Student: The target is an AsnC family protein from Pseudomonadota, possibly a single domain of it: MRALEESGAIKGYRAQLDPAALSLEFSAIVFVTLREGDRSAVEAFETAVAEVPNVIQAQRLFGDPDYILHVVVRDLAAFQRIYDARLSSLPGVQRLTSTLVMKSVVEDRTLPL

The starting nanobody, numbered sequentially along its chain, is: QVQLVESGGGVVQAGGSLRLSCAASGSTSGIYKEAWYRQAPGNVRRLVAAINTSNGATNYEDSVRGRFTISRDNAENTVSLQMNSLKPEDTAIYYCNVNEFFPRSLKYTMSWGQGTQVTVSS

Structure prediction before any mutation:
Amino acid sequence: MRALEESGAIKGYRAQLDPAALSLEFSAIVFVTLREGDRSAVEAFETAVAEVPNVIQAQRLFGDPDYILHVVVRDLAAFQRIYDARLSSLPGVQRLTSTLVMKSVVEDRTLPL
Amino acid sequence: QVQLVESGGGVVQAGGSLRLSCAASGSTSGIYKEAWYRQAPGNVRRLVAAINTSNGATNYEDSVRGRFTISRDNAENTVSLQMNSLKPEDTAIYYCNVNEFFPRSLKYTMSWGQGTQVTVSS
Repeated sequence: MRALEESGAIKGYRAQLDPAALSLEFSAIVFVTLREGDRSAVEAFETAVAEVPNVIQAQRLFGDPDYILHVVVRDLAAFQRIYDARLSSLPGVQRLTSTLVMKSVVEDRTLPL
Repeated sequence: QVQLVESGGGVVQAGGSLRLSCAASGSTSGIYKEAWYRQAPGNVRRLVAAINTSNGATNYEDSVRGRFTISRDNAENTVSLQMNSLKPEDTAIYYCNVNEFFPRSLKYTMSWGQGTQVTVSS
């Protein structure tokens, strides 16, 4: 532990939360395709998506789609509301494709040491 | 993937009319709702009108109700927006939108076209 902290390999500590205890029992994967790939379009999208609290992870990909988002919500109705109100208005979006997570097979796996 | 091509935008005087058209091609089997969105400069893209493909039910933003009419031509696989009594505040880029659902994979997709400019001068 101390050697890893001194090297900077440990970035910090945080609690591992149970989504069910927070009533966040549904998750969806959202694939995003932007209309434009230029720097200003990318910065506008990334700034806006960071402000959507139910998006717990957002990663830019090489190729198509441009982004993958992990969205956590209470239920399907809540997902539809955030999809229609927040995700559909994200700047520069040409296409959104979403699917509900059926089952989590591996979660928060420890890095192989 | 579905491809969307908008047409019919242009410049018109206040009080005038325009008809926007959107042709959908490619894989269209999952489409359950078609819509028009618009984006004014400095604003987010917002829904203007939508039509359900199965029952024809329509929905309109309050500011366009009674002036705009969304319709679908099944034979041509097109959705249209008739815009009457146009106002300067209707100036925006108008985007065709489709909503798809694939029940076997529980997948939802929204897609927008390239957009067509509508400019209403006073």

Where do they meet?

Tutor: On target strand residues Gln94 to Leu100, the helical stretch from Leu76 to Ser89, and loop residues including Arg35 and Val93. Binder Tyr108, Met110 and Trp112 pair their backbones with target Ser98, Leu96 and Gln94, so CDR3 and the framework after it lie alongside the strand. All structures and binding effects here, however believable, are computed rather than measured. Each mutant is built on and compared with the best design so far, the template.

Student: Does the mutant with Leu106→Trp, Lys107→Arg and Thr109→Val, all in CDR3, bind less or more avidly than the start?

Tutor: More avidly, by prediction, so it becomes the template. Leu106 only grazed the target, whereas Trp106 rests on target Leu76 and makes a backbone hydrogen bond to Thr99. Arg107 lies against target Thr97, as lysine did. Val109 gives up threonine's hydrogen bond to Thr97 but touches both it and target Arg95. Extra nonpolar contact may help, though no single substitution can be credited.

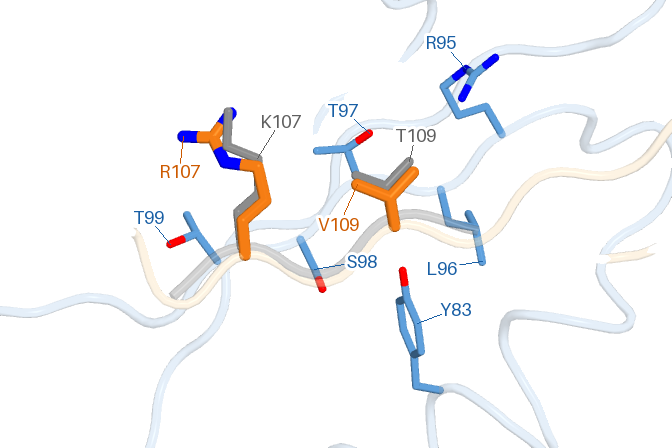
Thr109→Val and Lys107→Arg beside target Arg95 to Thr99, with old side chains gray, new ones orange and target residues blue. In every panel, a dashed line is a polar contact in that particular model; the text goes by what most predictions agree on, which may be fewer bonds.

Student: Would Phe102→Asp, Trp106→Leu and Val109→Ile change binding?

Tutor: Yes, it is predicted to be far weaker, with no reliable placement of the binder. Phe102 had no steady target contact, but reverting Trp106 presumably sacrifices its hold on target Leu76, and isoleucine may crowd valine's spot. Their effects cannot be separated.

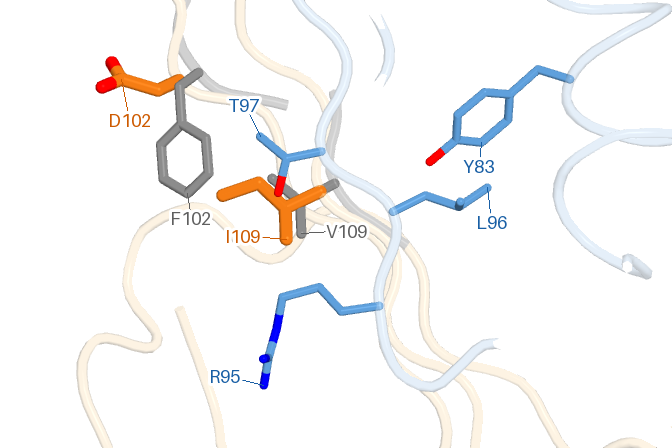
Val109→Ile and Phe102→Asp, with target Tyr83, Arg95, Leu96 and Thr97.

Student: I need something at least as good as the template. Does Asn99→Asp with Tyr108→Asp and Val109→Gln clear that bar?

Tutor: No, it is predicted to fall far short, and its position on the target is uncertain. Binder Asn99 had no lasting contact, but Tyr108 lay against target Tyr83. Replacing that ring and its nonpolar neighbour with polar groups plausibly makes burial costly.

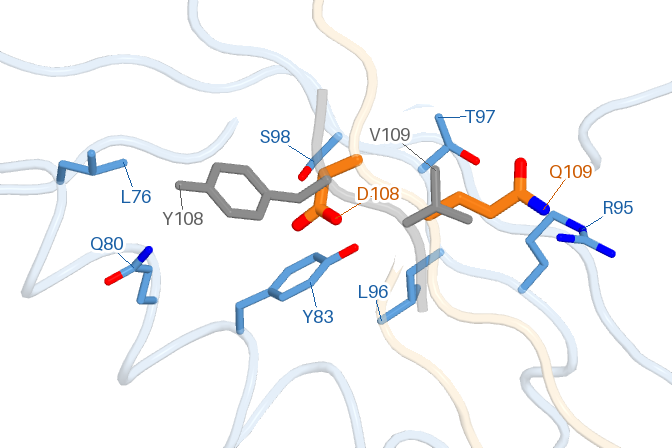
Tyr108→Asp and Val109→Gln, laid onto the template's pose, near target Leu76, Gln80, Tyr83 and Arg95 to Ser98.

Student: How does Lys33→Arg, in CDR1, change affinity?

Tutor: The prediction is that it lowers it. Lysine hardly reached target Asp84; arginine presses against it, and binder Tyr32 gains contacts with target Gln80 and Asp84. But Trp106 loses its hydrogen bond and Val109 its packing, so the CDR1 gain may come at the expense of CDR3's fit.

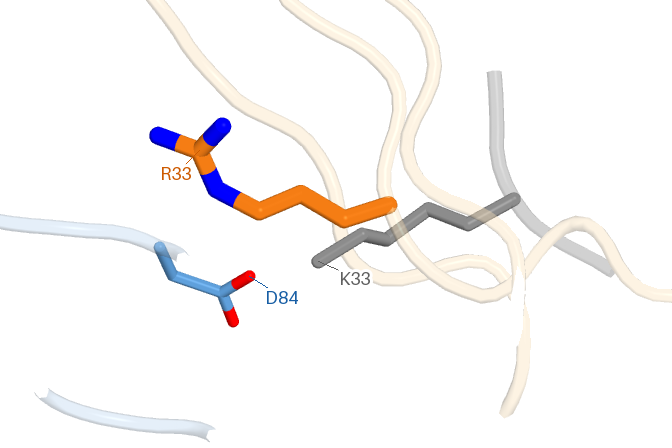
Lys33→Arg beside target Asp84.

Student: If the mutant with Lys33→Pro, Tyr108→Trp and Val109→Pro were built, would it beat the template?

Tutor: Probably not; it is expected to bind far worse, and no dependable complex emerges. Proline restricts the backbone and lacks an amide hydrogen, which could disturb CDR1 or the strand pairing. Tryptophan might also be too large for tyrosine's place by target Tyr83.

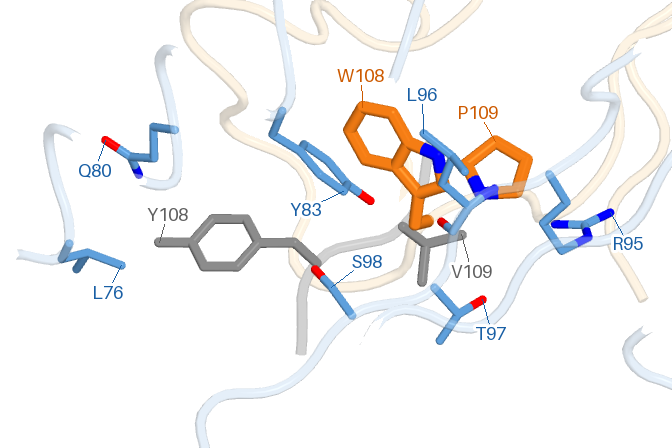
Tyr108→Trp and Val109→Pro, laid onto the template's pose, near target Leu76, Gln80, Tyr83 and Arg95 to Ser98.

Student: Can I order Lys33→His, Trp106→His and Arg107→Ser without worrying about losing binding?

Tutor: No, predicted binding drops sharply. His33 makes no steady contact, His106 touches target Leu100 instead of Leu76, and Ser107 no longer leans on target Thr97. Binder Arg45 and Tyr108 also lose hydrogen bonds to target Val93 and Tyr83, suggesting a general loosening.

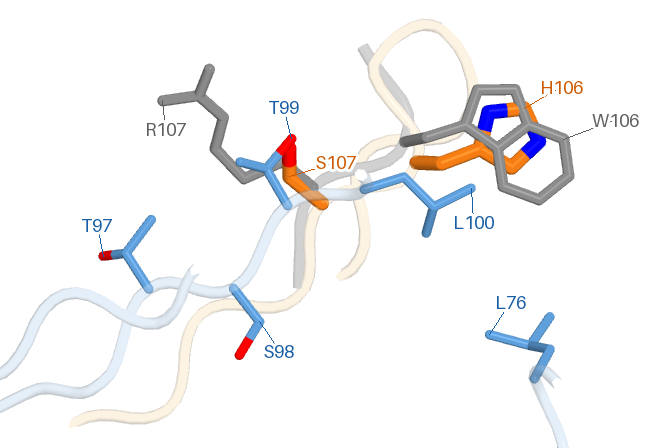
Trp106→His and Arg107→Ser, with target Leu76 and Thr97 to Leu100.

Student: Does Met110→Trp bind less or more avidly?

Tutor: More avidly in the predictions, and it becomes the template. Methionine contacted target Tyr83, Ser88 and Leu96. Tryptophan keeps Tyr83, Leu96 and the strand pairing, lets go of Ser88, and reaches target Phe79. Backbone hydrogen bonds from binder positions 108 and 110 to Tyr83 disappear, but binder Asn99 now bonds to it, Trp112 packs against it, and Tyr108 meets target Leu76. The broad ring probably fills this hydrophobic patch better.

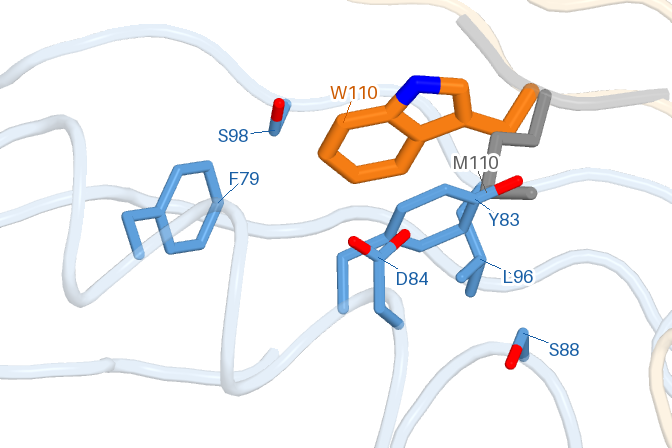
Met110→Trp among target Phe79, Tyr83, Ser88 and Leu96.

Student: Would Ser105→Thr make any difference?

Tutor: Essentially none is predicted, so the template keeps serine. It only brushed target Thr99, and threonine has no steady contact, so this CDR3 position seems peripheral.

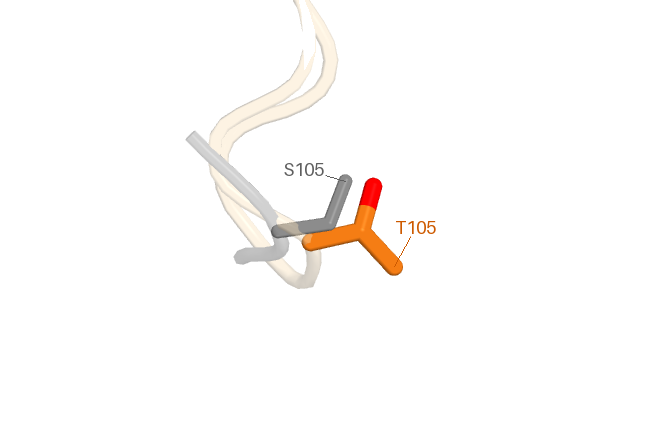
Ser105→Thr, with no target residue close enough to draw.

Student: Does Arg107→Gly with Val109→Arg and Ser111→Lys at least match the template?

Tutor: No, it is expected to fall well short, with no trustworthy pose. Glycine removes the side chain that lay on target Thr97. Val109 touched target Arg95 and Ser111 skimmed it, so two new positive charges there could be repelled.

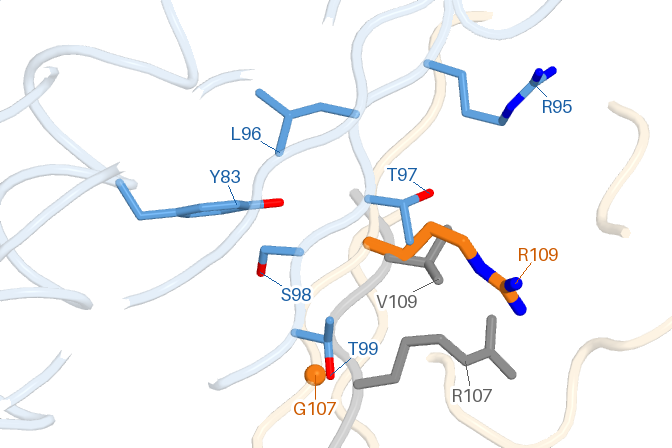
Val109→Arg and Arg107→Gly, with target Tyr83 and Arg95 to Thr99.

Student: What does Val109→Pro alone do to affinity?

Tutor: It greatly lowers predicted affinity and leaves the binding mode unresolved. Valine sat against target Arg95, between two binder residues that pair with the target strand. Its branched side chain suits an extended backbone, which proline probably distorts.

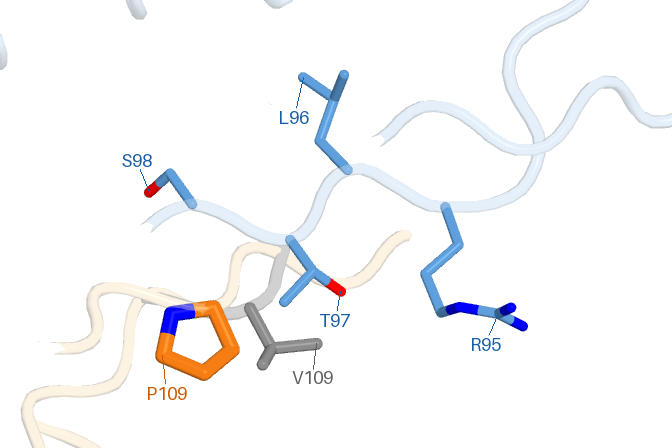
Val109→Pro opposite target Arg95 to Ser98.

Student: Would Tyr108→Leu beat the template?

Tutor: Probably not; it is predicted to be weaker. In this template, tyrosine packs against target Leu76 and hydrogen-bonds to Gln80. Leucine keeps the backbone pairing with target Ser98 and touches Phe79, but loses both those contacts, while binder Arg107 leaves target Thr97. Hydrophobic bulk seems only a partial substitute for a ring with a hydroxyl.

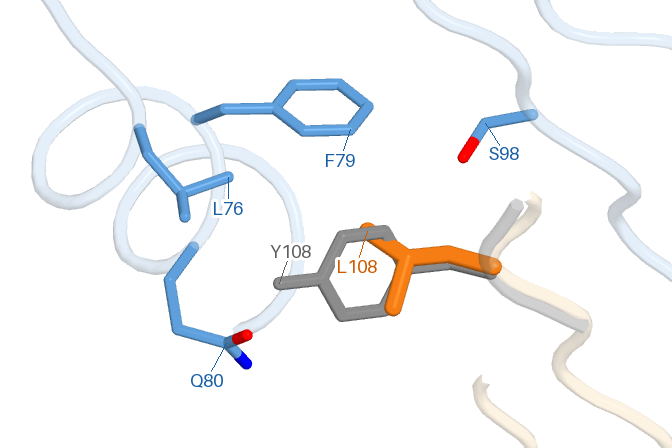
Tyr108→Leu among target Leu76, Phe79, Gln80 and Ser98.

Student: Is Asn97→Ile safe to order?

Tutor: No, a steep drop is predicted, with no convincing pose. Binder Asn97, at the base of CDR3, scarcely touches target Tyr83, so its contacts do not explain this. It may support the loop's shape.

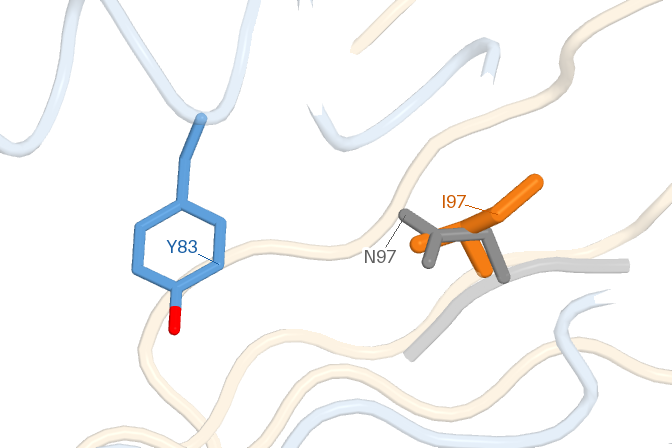
Asn97→Ile near target Tyr83.

Student: Does the mutant with Trp106→Leu, Tyr108→Phe and Trp110→Met bind less or more avidly?

Tutor: Less avidly, as modelled. Trp106, which in this template rests on target Leu100, gives way to a leucine that merely skims it. Phe108 retains the strand pairing but loses target Leu76 and, lacking a hydroxyl, Gln80. Met110 no longer reaches target Phe79. The backbones still pair, so the loss probably lies with the side chains.

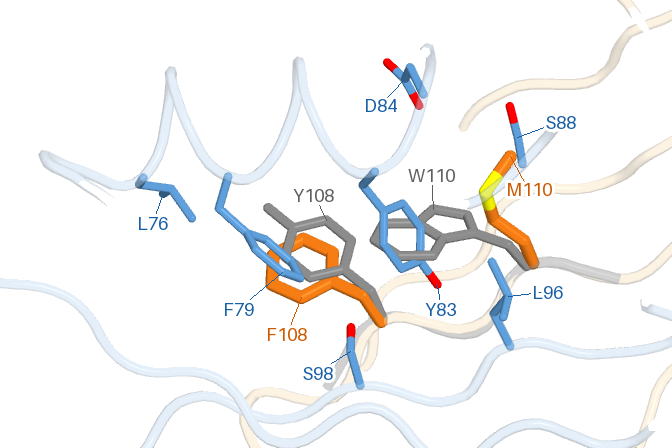
Trp110→Met and Tyr108→Phe, with target Leu76, Phe79, Tyr83, Leu96 and Ser98.

Student: Would Ser105→Leu, Trp106→Leu and Trp110→Met alter binding?

Tutor: Yes, it is predicted to be much weaker. Leu105, like serine, only grazes target Thr99. Removing both tryptophans again costs packing on target Leu100 and Phe79, and binder Tyr108 slips off target Leu76. The contacts do not clearly explain why this fares worse than the previous mutant.

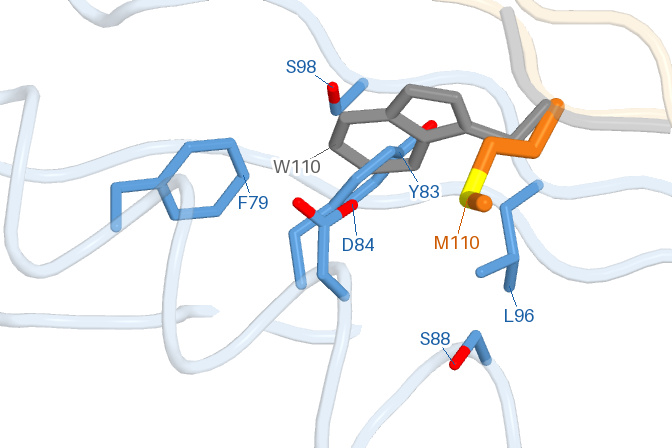
Trp110→Met among target Phe79, Tyr83, Ser88 and Leu96.

Student: Does Arg107→Asn hold up against the template?

Tutor: No, it falls far short in the predictions, without a credible pose. Arginine's long side chain lay across target Thr97. Asparagine is shorter and uncharged, and either difference could matter.

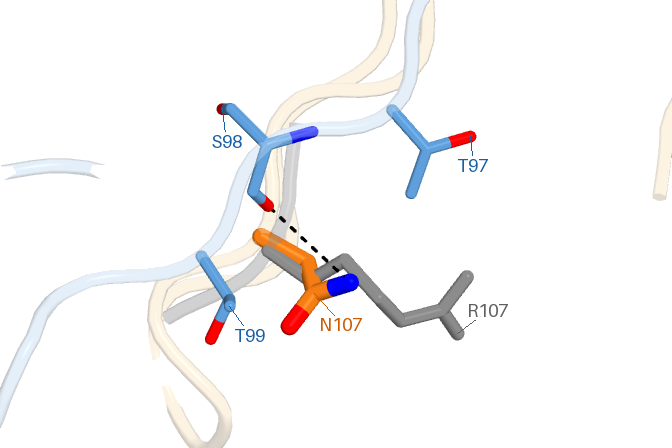
Arg107→Asn opposite target Thr97, Ser98 and Thr99.

Student: How does Tyr108→Ala affect affinity?

Tutor: Predicted affinity falls heavily, and the binder's placement becomes uncertain. A methyl group can hardly reach target Leu76 or bond to Gln80. Leucine did less harm here, which suggests that filling this space matters.

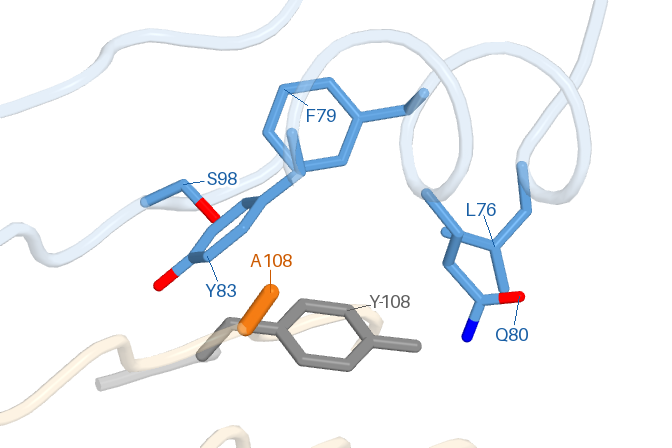
Tyr108→Ala among target Leu76, Phe79, Gln80, Tyr83 and Ser98.

Student: If built, would Lys33→Phe outdo the template?

Tutor: Probably not; it is expected to be far worse, with no reliable complex. Lysine barely reached target Asp84, so lost contact explains little. A nonpolar ring may sit poorly near that acid or disturb the binder's loops. Charge alone cannot be the answer, since arginine also hurt.

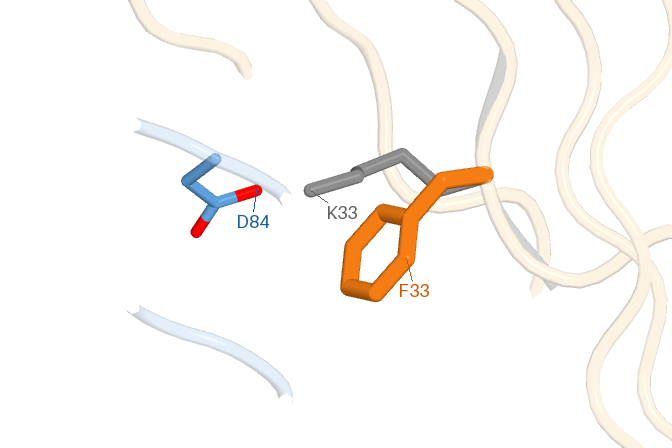
Lys33→Phe, laid onto the template's pose, near target Asp84.

Student: Can I order Arg107→Trp without risking binding?

Tutor: No, a large loss is predicted. Tryptophan touches more than arginine did, adding target Phe31, Ser98 and Thr99 to Thr97, but binder Tyr108 loses its hydrogen bond to target Gln80. The ring may shift its neighbour; more contact need not mean a better fit.

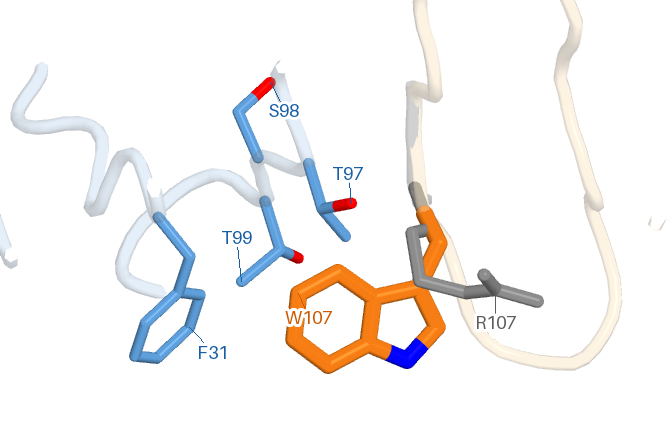
Arg107→Trp against target Phe31, Thr97, Ser98 and Thr99.

Student: Which design is best overall?

Tutor: The one carrying Leu106→Trp, Lys107→Arg, Thr109→Val and Met110→Trp. It is predicted to bind far better than the start, with moderate confidence in its interface: QVQLVESGGGVVQAGGSLRLSCAASGSTSGIYKEAWYRQAPGNVRRLVAAINTSNGATNYEDSVRGRFTISRDNAENTVSLQMNSLKPEDTAIYYCNVNEFFPRSWRYVWSWGQGTQVTVSS

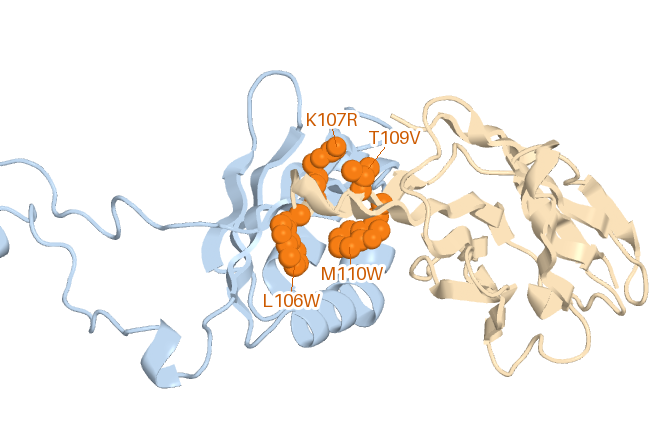
The final complex, target pale blue and binder pale orange, with side chains that differ from the start as orange spheres.

Student: So what does this target want?

Tutor: The predictions favor an extended binder strand pairing at 108, 110 and 112 with target Ser98, Leu96 and Gln94, and aromatic side chains at those positions. Tyr108 reaches target Leu76 and Gln80, Trp110 covers target Phe79, Tyr83 and Leu96, and Trp112 lies on target Tyr83, Ser88, Val93 and Leu96. Framework residues add contacts around target Arg35 and Ser89.

They also favor a long, positive side chain at binder 107 and, on evidence mostly from combined substitutions, tryptophan at 106 and compact valine at 109. Binder 105 accepts serine or threonine, while Lys33 and Asn97 are best kept despite their slight contact. The predictions argue against proline in the paired strand, smaller side chains at 108, asparagine or tryptophan at 107 and, more tentatively, positive charges facing target Arg95.